Interviewer: This site on a Burkholderiaceae integrase mixes lysines and arginines with small polar groups and a helix bearing exposed hydrophobic side chains. How does a binder satisfy such different chemistry? We start from a 92-residue minibinder.

Target: MGTISVRERKDKSIGYTAQIRLKRGGRVAYTEAKTFDRKQAAAAWIVKREKELARPGGIEAAAQVDPLFSEVIEKYVRESIKKIGRTKAQVLNAVARAPIGEKRCSELGSTDYVDFAKSLDVLPQTASNYMSHIGAVVNVARPAWGYPLSEQALKDARRVLSHLGHTGKSAKRERRVSFAELDLLLEH

Starting binder: SIYQLSDEEVEQAERVLEEMRRALEEGEDFSDELMEDMEYYAEKMLFFVAHRAGWSKRRIERLIKNLLGGGPQEELYDIYERVFNKVRRLMQ

Backbone model:
């Protein structure tokens, strides 16, 4: 049975989050959430959506067209013809295991990407690398597989992260030291 | 082994270098795919070169993270080209 949560947003408007949780054998088999400006819209969506999901194969069809972000990442890695480098693989695995990986593609908004990047206690250039790898996944998953990932949500998140200083170029001192080490390595 | 490079991998690394050069000459941003390829082959080449210089795995990983974890694309190209040239000298 779907539920509606009432939440005050930062601009003091009221949001009504409809949440659907369907269980099989006491385990959650499917979840979906959507936020509306009006309670009646949230209620109507629950009724309609539960009816759609109750059809034979409805849950499986919904999961097939709107998978978890972690499932999208796993598909990306599995179907890559080119080998994925160790650093990229570590980044993508971290993204898939984070809370953002448990959300369905259609549920991902800009705040989800921002919250993920802020949860990283890393240098700004490292956070930028994480966002670039997320971008690579999104740029394939949307056009190649038709998954409902918002390009705009990701673009907005990158702008916010850059503006707030959470992403950016490497620290000058650390990069200078690393270039000096590279020079030494290549001189031998 | 992460420390070895095949002739095929060197050939592919050269193709990536050529694609990076073309993009810079045309004033284009590196595509996400090109960035991924650059990171992959730069990492492999740095493991090859640095291992032969006696560097530990941890030291190599730190260098890769600091050099390839951001920066302007012209700088990434310069790093890649210099490492590729070193690889070519070592394999002669």

Designer: Burying a polar group costs it water, so it needs a partner, while nonpolar surfaces need a close fit. All structures and outcomes here are computed, with a model's interface score standing in for measured binding. Each mutant is compared with the reference, the best design so far.

Interviewer: What comes of E36W, E43W and E61K?

Designer: They score about level with the start, which stays the reference. In helices 2 and 3, binder E36 and E61 originally form salt bridges with target K88 and R86, while E43 only grazes the target. The mutant cannot be placed reliably, so contacts don't explain the tie.

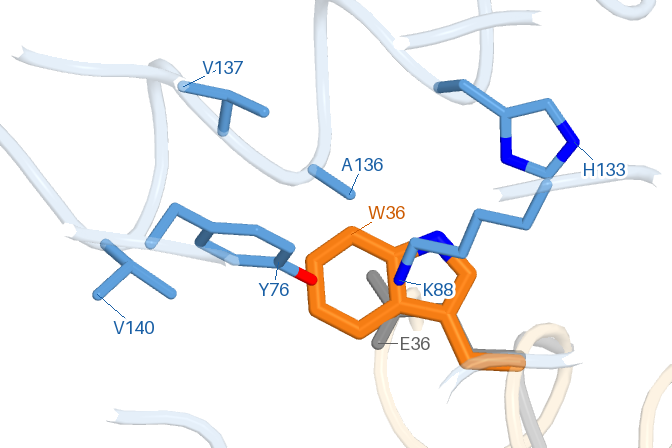
E36W overlaid on the earlier pose near target Y76, K88 and H133, with the old side chain gray, the new one orange and target residues blue. The close-ups each come from a single predicted structure, whose polar contacts are dashed; only those that persist from model to model count as bonds in the text.

Interviewer: And E36S, N66D and G69L?

Designer: This mutant is far superior by the score and becomes the reference. In helix 3, glycine 69 hardly reaches the target, whereas leucine lies against target T87, T126, N129 and Y130. Binder S36 hydrogen-bonds to target K88 in place of the salt bridge, and D66 touches target S178 without the old hydrogen bond. Filling space with leucine plausibly helps, though no edit is isolated.

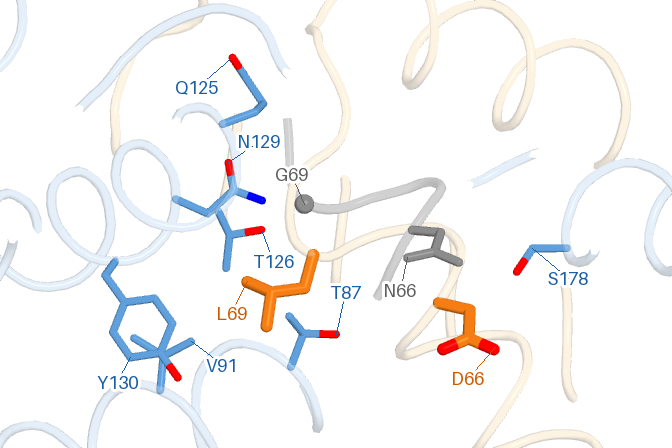
G69L and N66D with target T87, T126, N129, Y130 and S178.

Interviewer: How about K57E with G71A?

Designer: The score is essentially unchanged, so neither is kept. Binder E57 gains a salt bridge to target R86 where lysine had no steady partner, and loop residue 71 remains peripheral. An added charge pair need not pay.

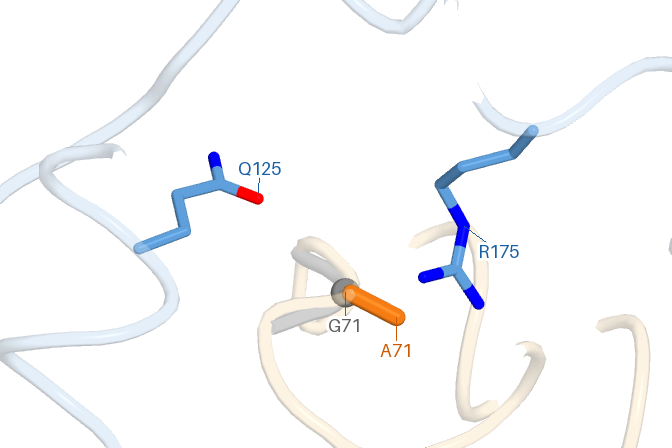
G71A beside target Q125 and R175.

Interviewer: K65P and P72N?

Designer: No real change in affinity is expected, and the reference stands. Binder position 65 loses its faint touch on target Q90, while asparagine 72 rests against target Q125 as proline did.

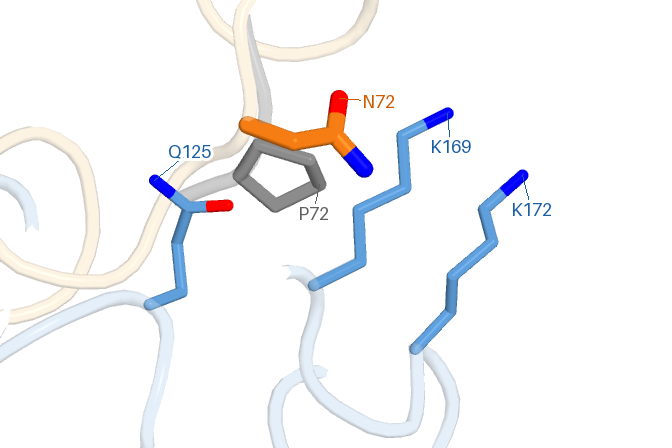
P72N near target Q125, K169 and K172.

Interviewer: Suppose G71A and P72N go together?

Designer: That pair scores above the reference and replaces it. Both loop residues only brush target Q125, but binder M35 and L63 gain contact with target S132 and E181. Neither edit helped in its earlier pairing, so perhaps together they reshape the loop and reseat the helices.

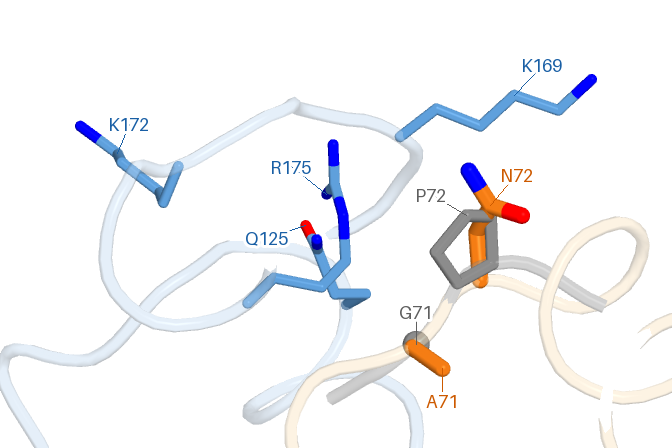
P72N and G71A with target Q125, K169, K172 and R175.

Interviewer: What about L67Y and L68G?

Designer: They are expected to reduce affinity sharply and are dropped. Binder L67 normally nestles against target S178, F179 and L182, with L68 at the margin; the mutant has no dependable placement. Tyrosine may crowd that hydrophobic patch, or glycine may loosen helix 3.

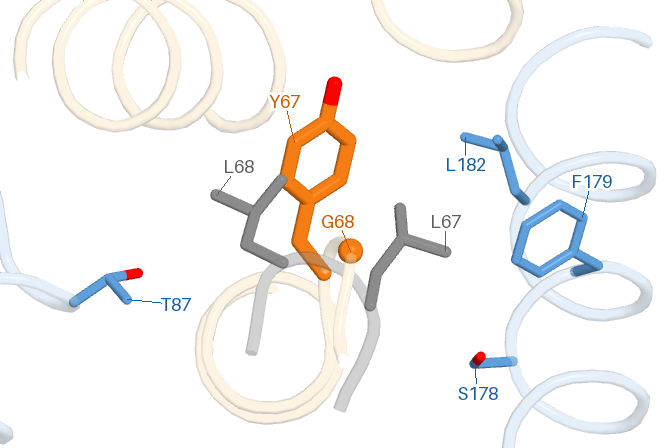
L67Y and L68G overlaid on the earlier pose, with target T87, S178, F179 and L182.

Interviewer: Next, L46V and R82M?

Designer: The mutant scores below the reference and is set aside. In helix 4, methionine 82 keeps arginine's contact with target L186 but loses the salt bridge to target D183. Valine 46 no longer reaches target L182. Either loss could matter.

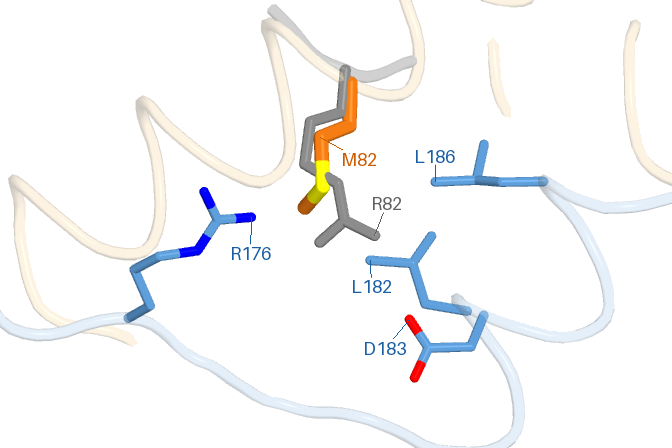
R82M near target L182, D183 and L186.

Interviewer: What do E39F and K57E do?

Designer: They are expected to enhance affinity, and both carry forward. At binder position 39, hydrogen bonds to target N129 and H133 give way to a ring lying against target T87 and H133. E57 turns a like-charge approach to target R86 into a salt bridge. K57E brought no gain earlier, which points tentatively to phenylalanine, although the background differs.

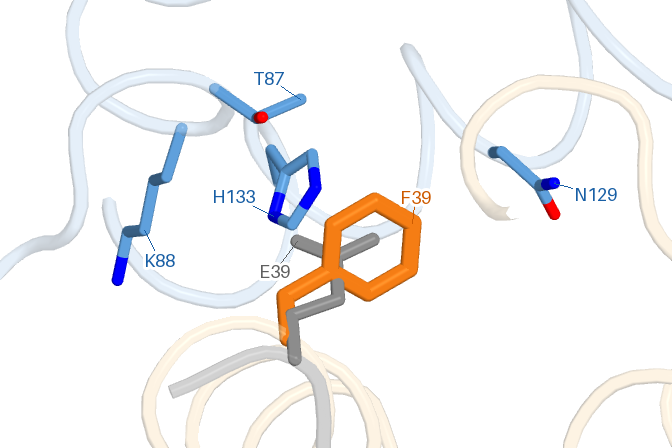
E39F with target T87, K88, N129 and H133.

Interviewer: And L63F with K65P?

Designer: Superior by the score, this becomes the reference. Leucine 63 touched target S178; phenylalanine also covers target E181 and L182, plausibly burying more of that helix. Position 65 remains marginal, though proline could alter the backbone: binder L69 and G70 gain backbone hydrogen bonds to target T126 and Q125.

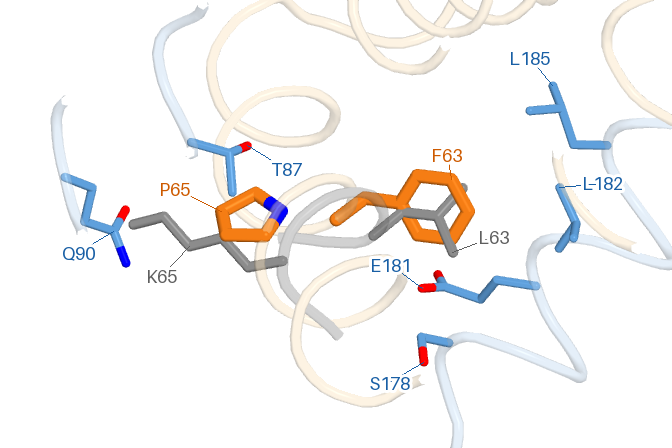
L63F and K65P with target T87, Q90, S178, E181 and L182.

Interviewer: How do R59N and L69R fare?

Designer: They score far below the reference and are discarded. Binder R59 had paired with target E181, and L69 had sat against target T87 and V91. The mutant's position is uncertain, but losing that salt bridge or forcing charge into the leucine's niche could be responsible.

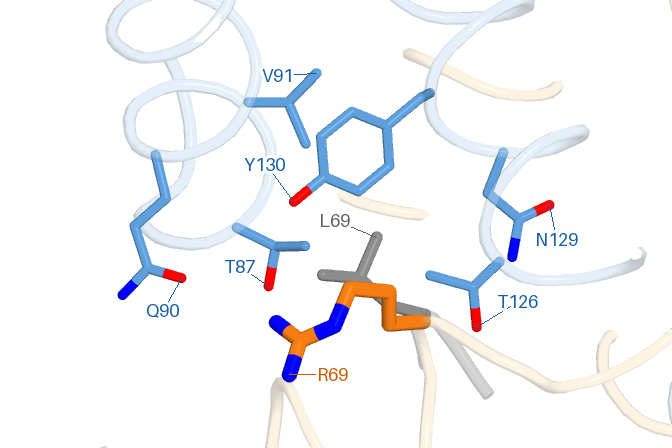
L69R near target T87, V91, T126, N129 and Y130.

Interviewer: E43R and E61R?

Designer: A large reduction in affinity is expected, so the reference holds. Binder E43 hydrogen-bonds to the backbone of target R86 and T87, and E61 pairs with target R86. No trustworthy arrangement emerges, but arginines would presumably repel that target arginine. Replacing both acids cost nothing evident in the starting design, so their value may depend on the fit reached since.

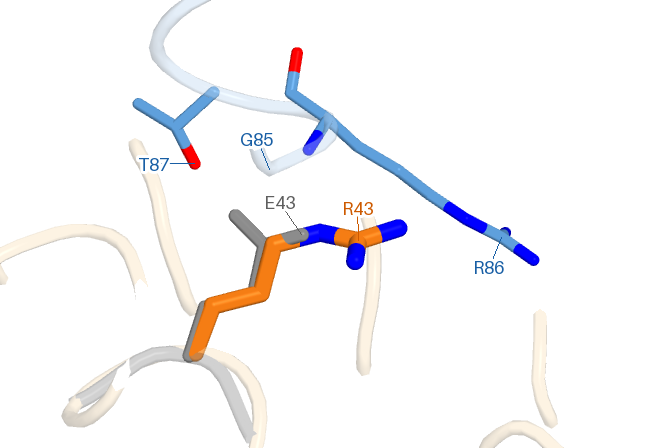
E43R overlaid on the earlier pose beside target G85, R86 and T87.

Interviewer: What of L5I, P65A and D78F?

Designer: They leave the score about where it was and aren't adopted. Binder positions 5 and 78 have no steady target contact either way, and alanine 65 skims target T87 and Q90 like proline. Proline thus seems dispensable, favoring F63 as the source of their shared gain.

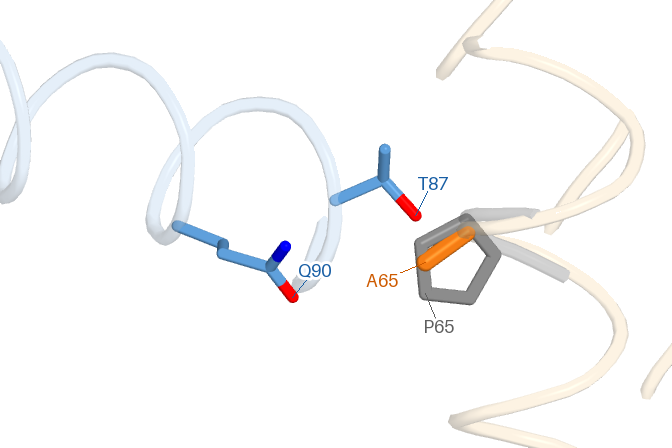
P65A beside target T87 and Q90.

Interviewer: Then S36D and F39R?

Designer: This pair is far inferior by the score and is not retained. Binder D36 gains a salt bridge to target K88, while R39 trades ring contacts with target T87, N129 and H133 for hydrogen bonds to target N129 and S132. Binder D32 and M35 also lose their fit against target S132. The new polar bonds apparently cannot repay the lost packing.

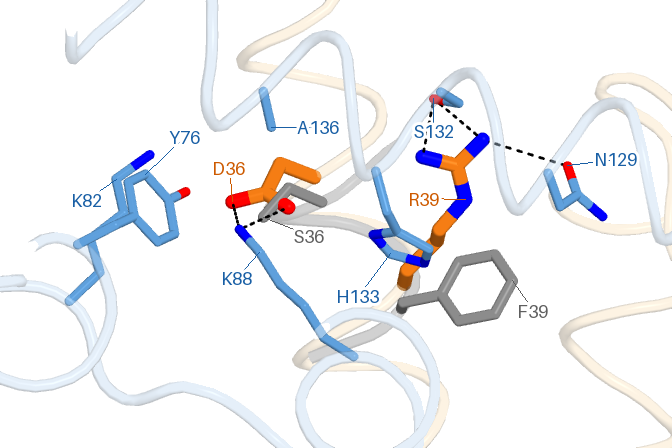
F39R and S36D with target K88, N129, S132 and H133.

Interviewer: E43I, E75Q and R82K?

Designer: They fall far below the reference in score, so it stays. The mutant's binding arrangement is unresolved. Isoleucine cannot supply E43's hydrogen bonds to target R86 and T87, glutamine lacks E75's charge for target R173, and lysine may reach target D183 less well than arginine. Blame can't be assigned yet.

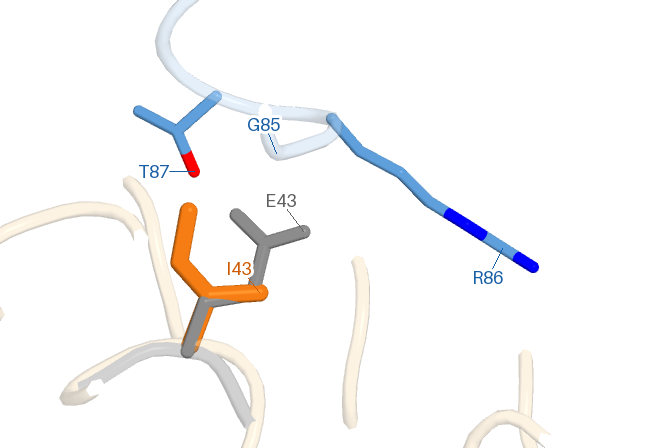
E43I overlaid on the earlier pose near target G85, R86 and T87.

Interviewer: What happens with S1D and E75Q?

Designer: The two score on a par with the reference, which remains. Binder position 1 stays off the interface. Q75 loses the salt bridge to target R173 but still touches target F179. That bridge looks expendable, shifting suspicion for the previous drop toward E43I or R82K.

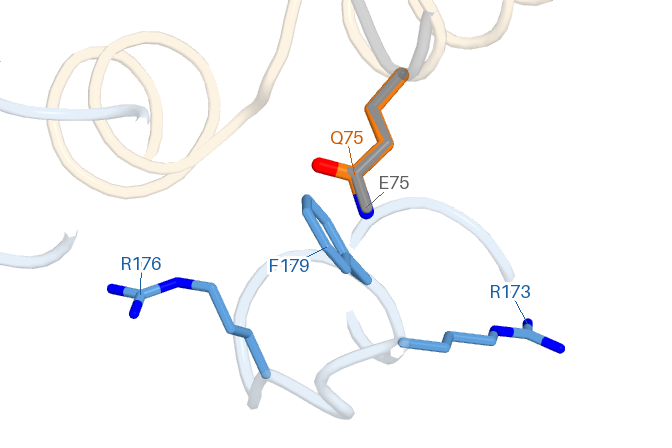
E75Q with target R173, R176 and F179.

Interviewer: And L68A with K86M?

Designer: Affinity is expected to fall steeply, and neither is kept. In the reference, binder K86 leans on target L186 and hydrogen-bonds to the backbone of target H188, which methionine's side chain cannot do. L68 bonds to target N129 through its backbone, so its side chain may instead support the fold. Without a reliable model of this complex, both explanations remain open.

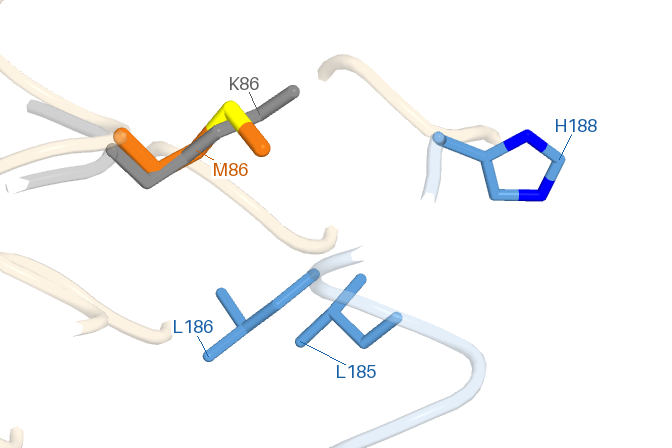
K86M near target L185, L186 and H188.

Interviewer: How about F39H, P65Y and L69F?

Designer: By the score they are much inferior, leaving the reference in place. Binder H39 hydrogen-bonds to target H133 but leaves target T87, Y65 bonds to target Y130, and F69 touches more residues than leucine. Yet binder G70 loses its backbone bonds to target Q125 and R176. The added bulk may displace this segment, or histidine may substitute poorly for phenylalanine.

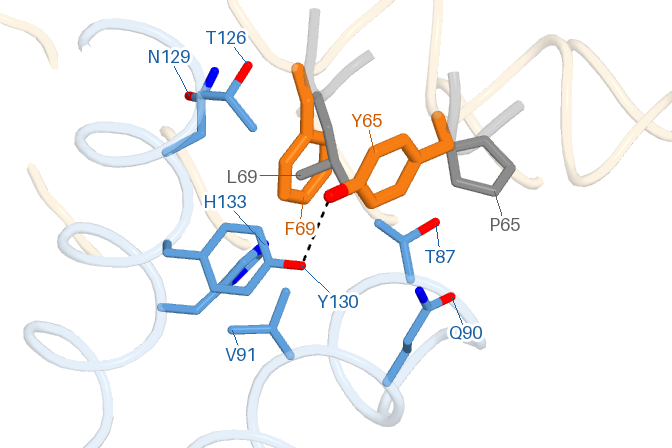
L69F and P65Y with target T87, Q90, V91, N129 and Y130.

Interviewer: D37W and A71Q?

Designer: That mutant is inferior by the score and is left behind. Tryptophan 37 touches target K82 but forfeits aspartate's salt bridge. Glutamine 71 keeps alanine's contacts with target N129 and F179, while neighboring G70 loses its bond to target R176. Lost charge pairing or a crowded loop could explain it.

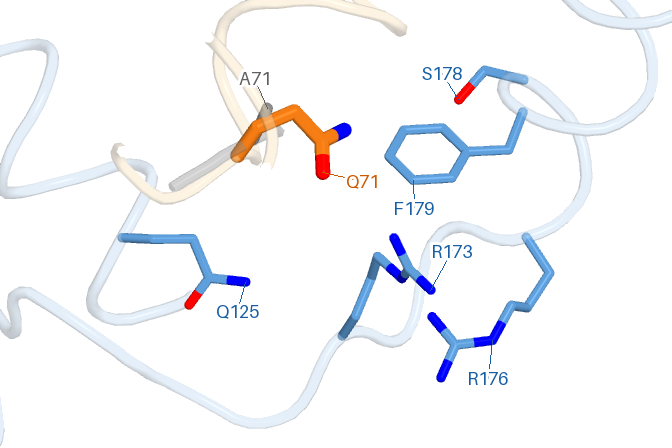
A71Q near target Q125, R176, S178 and F179.

Interviewer: Which design comes out best overall?

Designer: The one carrying E36S, E39F, K57E, L63F, K65P, N66D, G69L, G71A and P72N. It scores far above the start, with a confidently predicted interface.

Final binder: SIYQLSDEEVEQAERVLEEMRRALEEGEDFSDELMSDMFYYAEKMLFFVAHRAGWSERRIERFIPDLLLGANQEELYDIYERVFNKVRRLMQ

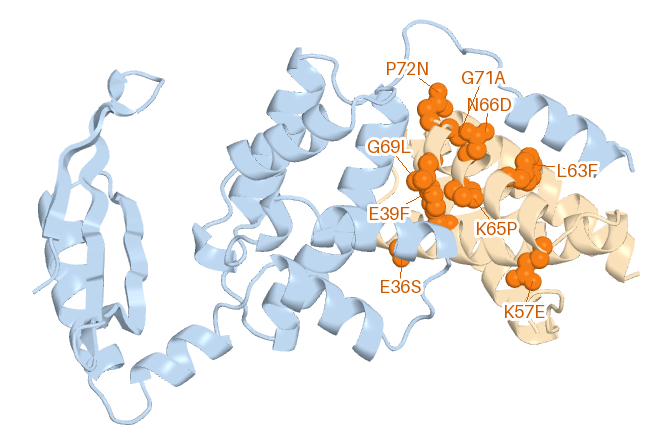
The final complex, with the target pale blue, the binder pale orange and side chains changed from the start as orange spheres.

Interviewer: So what does this target want from a binder?

Designer: The predictions favor well-fitted nonpolar side chains: phenylalanine at binder 39 against target T87 and H133, leucine at 69 against target T87 and V91, and F63 with L67 along the target helix bearing F179 and L182. Around these, they favor binder E43 for the backbone of target R86 and T87, acids at 37, 57 and 61 facing target K82 and R86, and binder R59, R82 and K86 for target E181, D183 and H188. They also favor keeping binder S36, L68 and the compact G70 and A71 segment.

Most of this evidence comes from combined edits, so individual assignments are inferences. The predictions argue against positive charge facing target R86, arginine at binder 39 or 69, and adding bulk or polar bonds at the expense of an existing fit.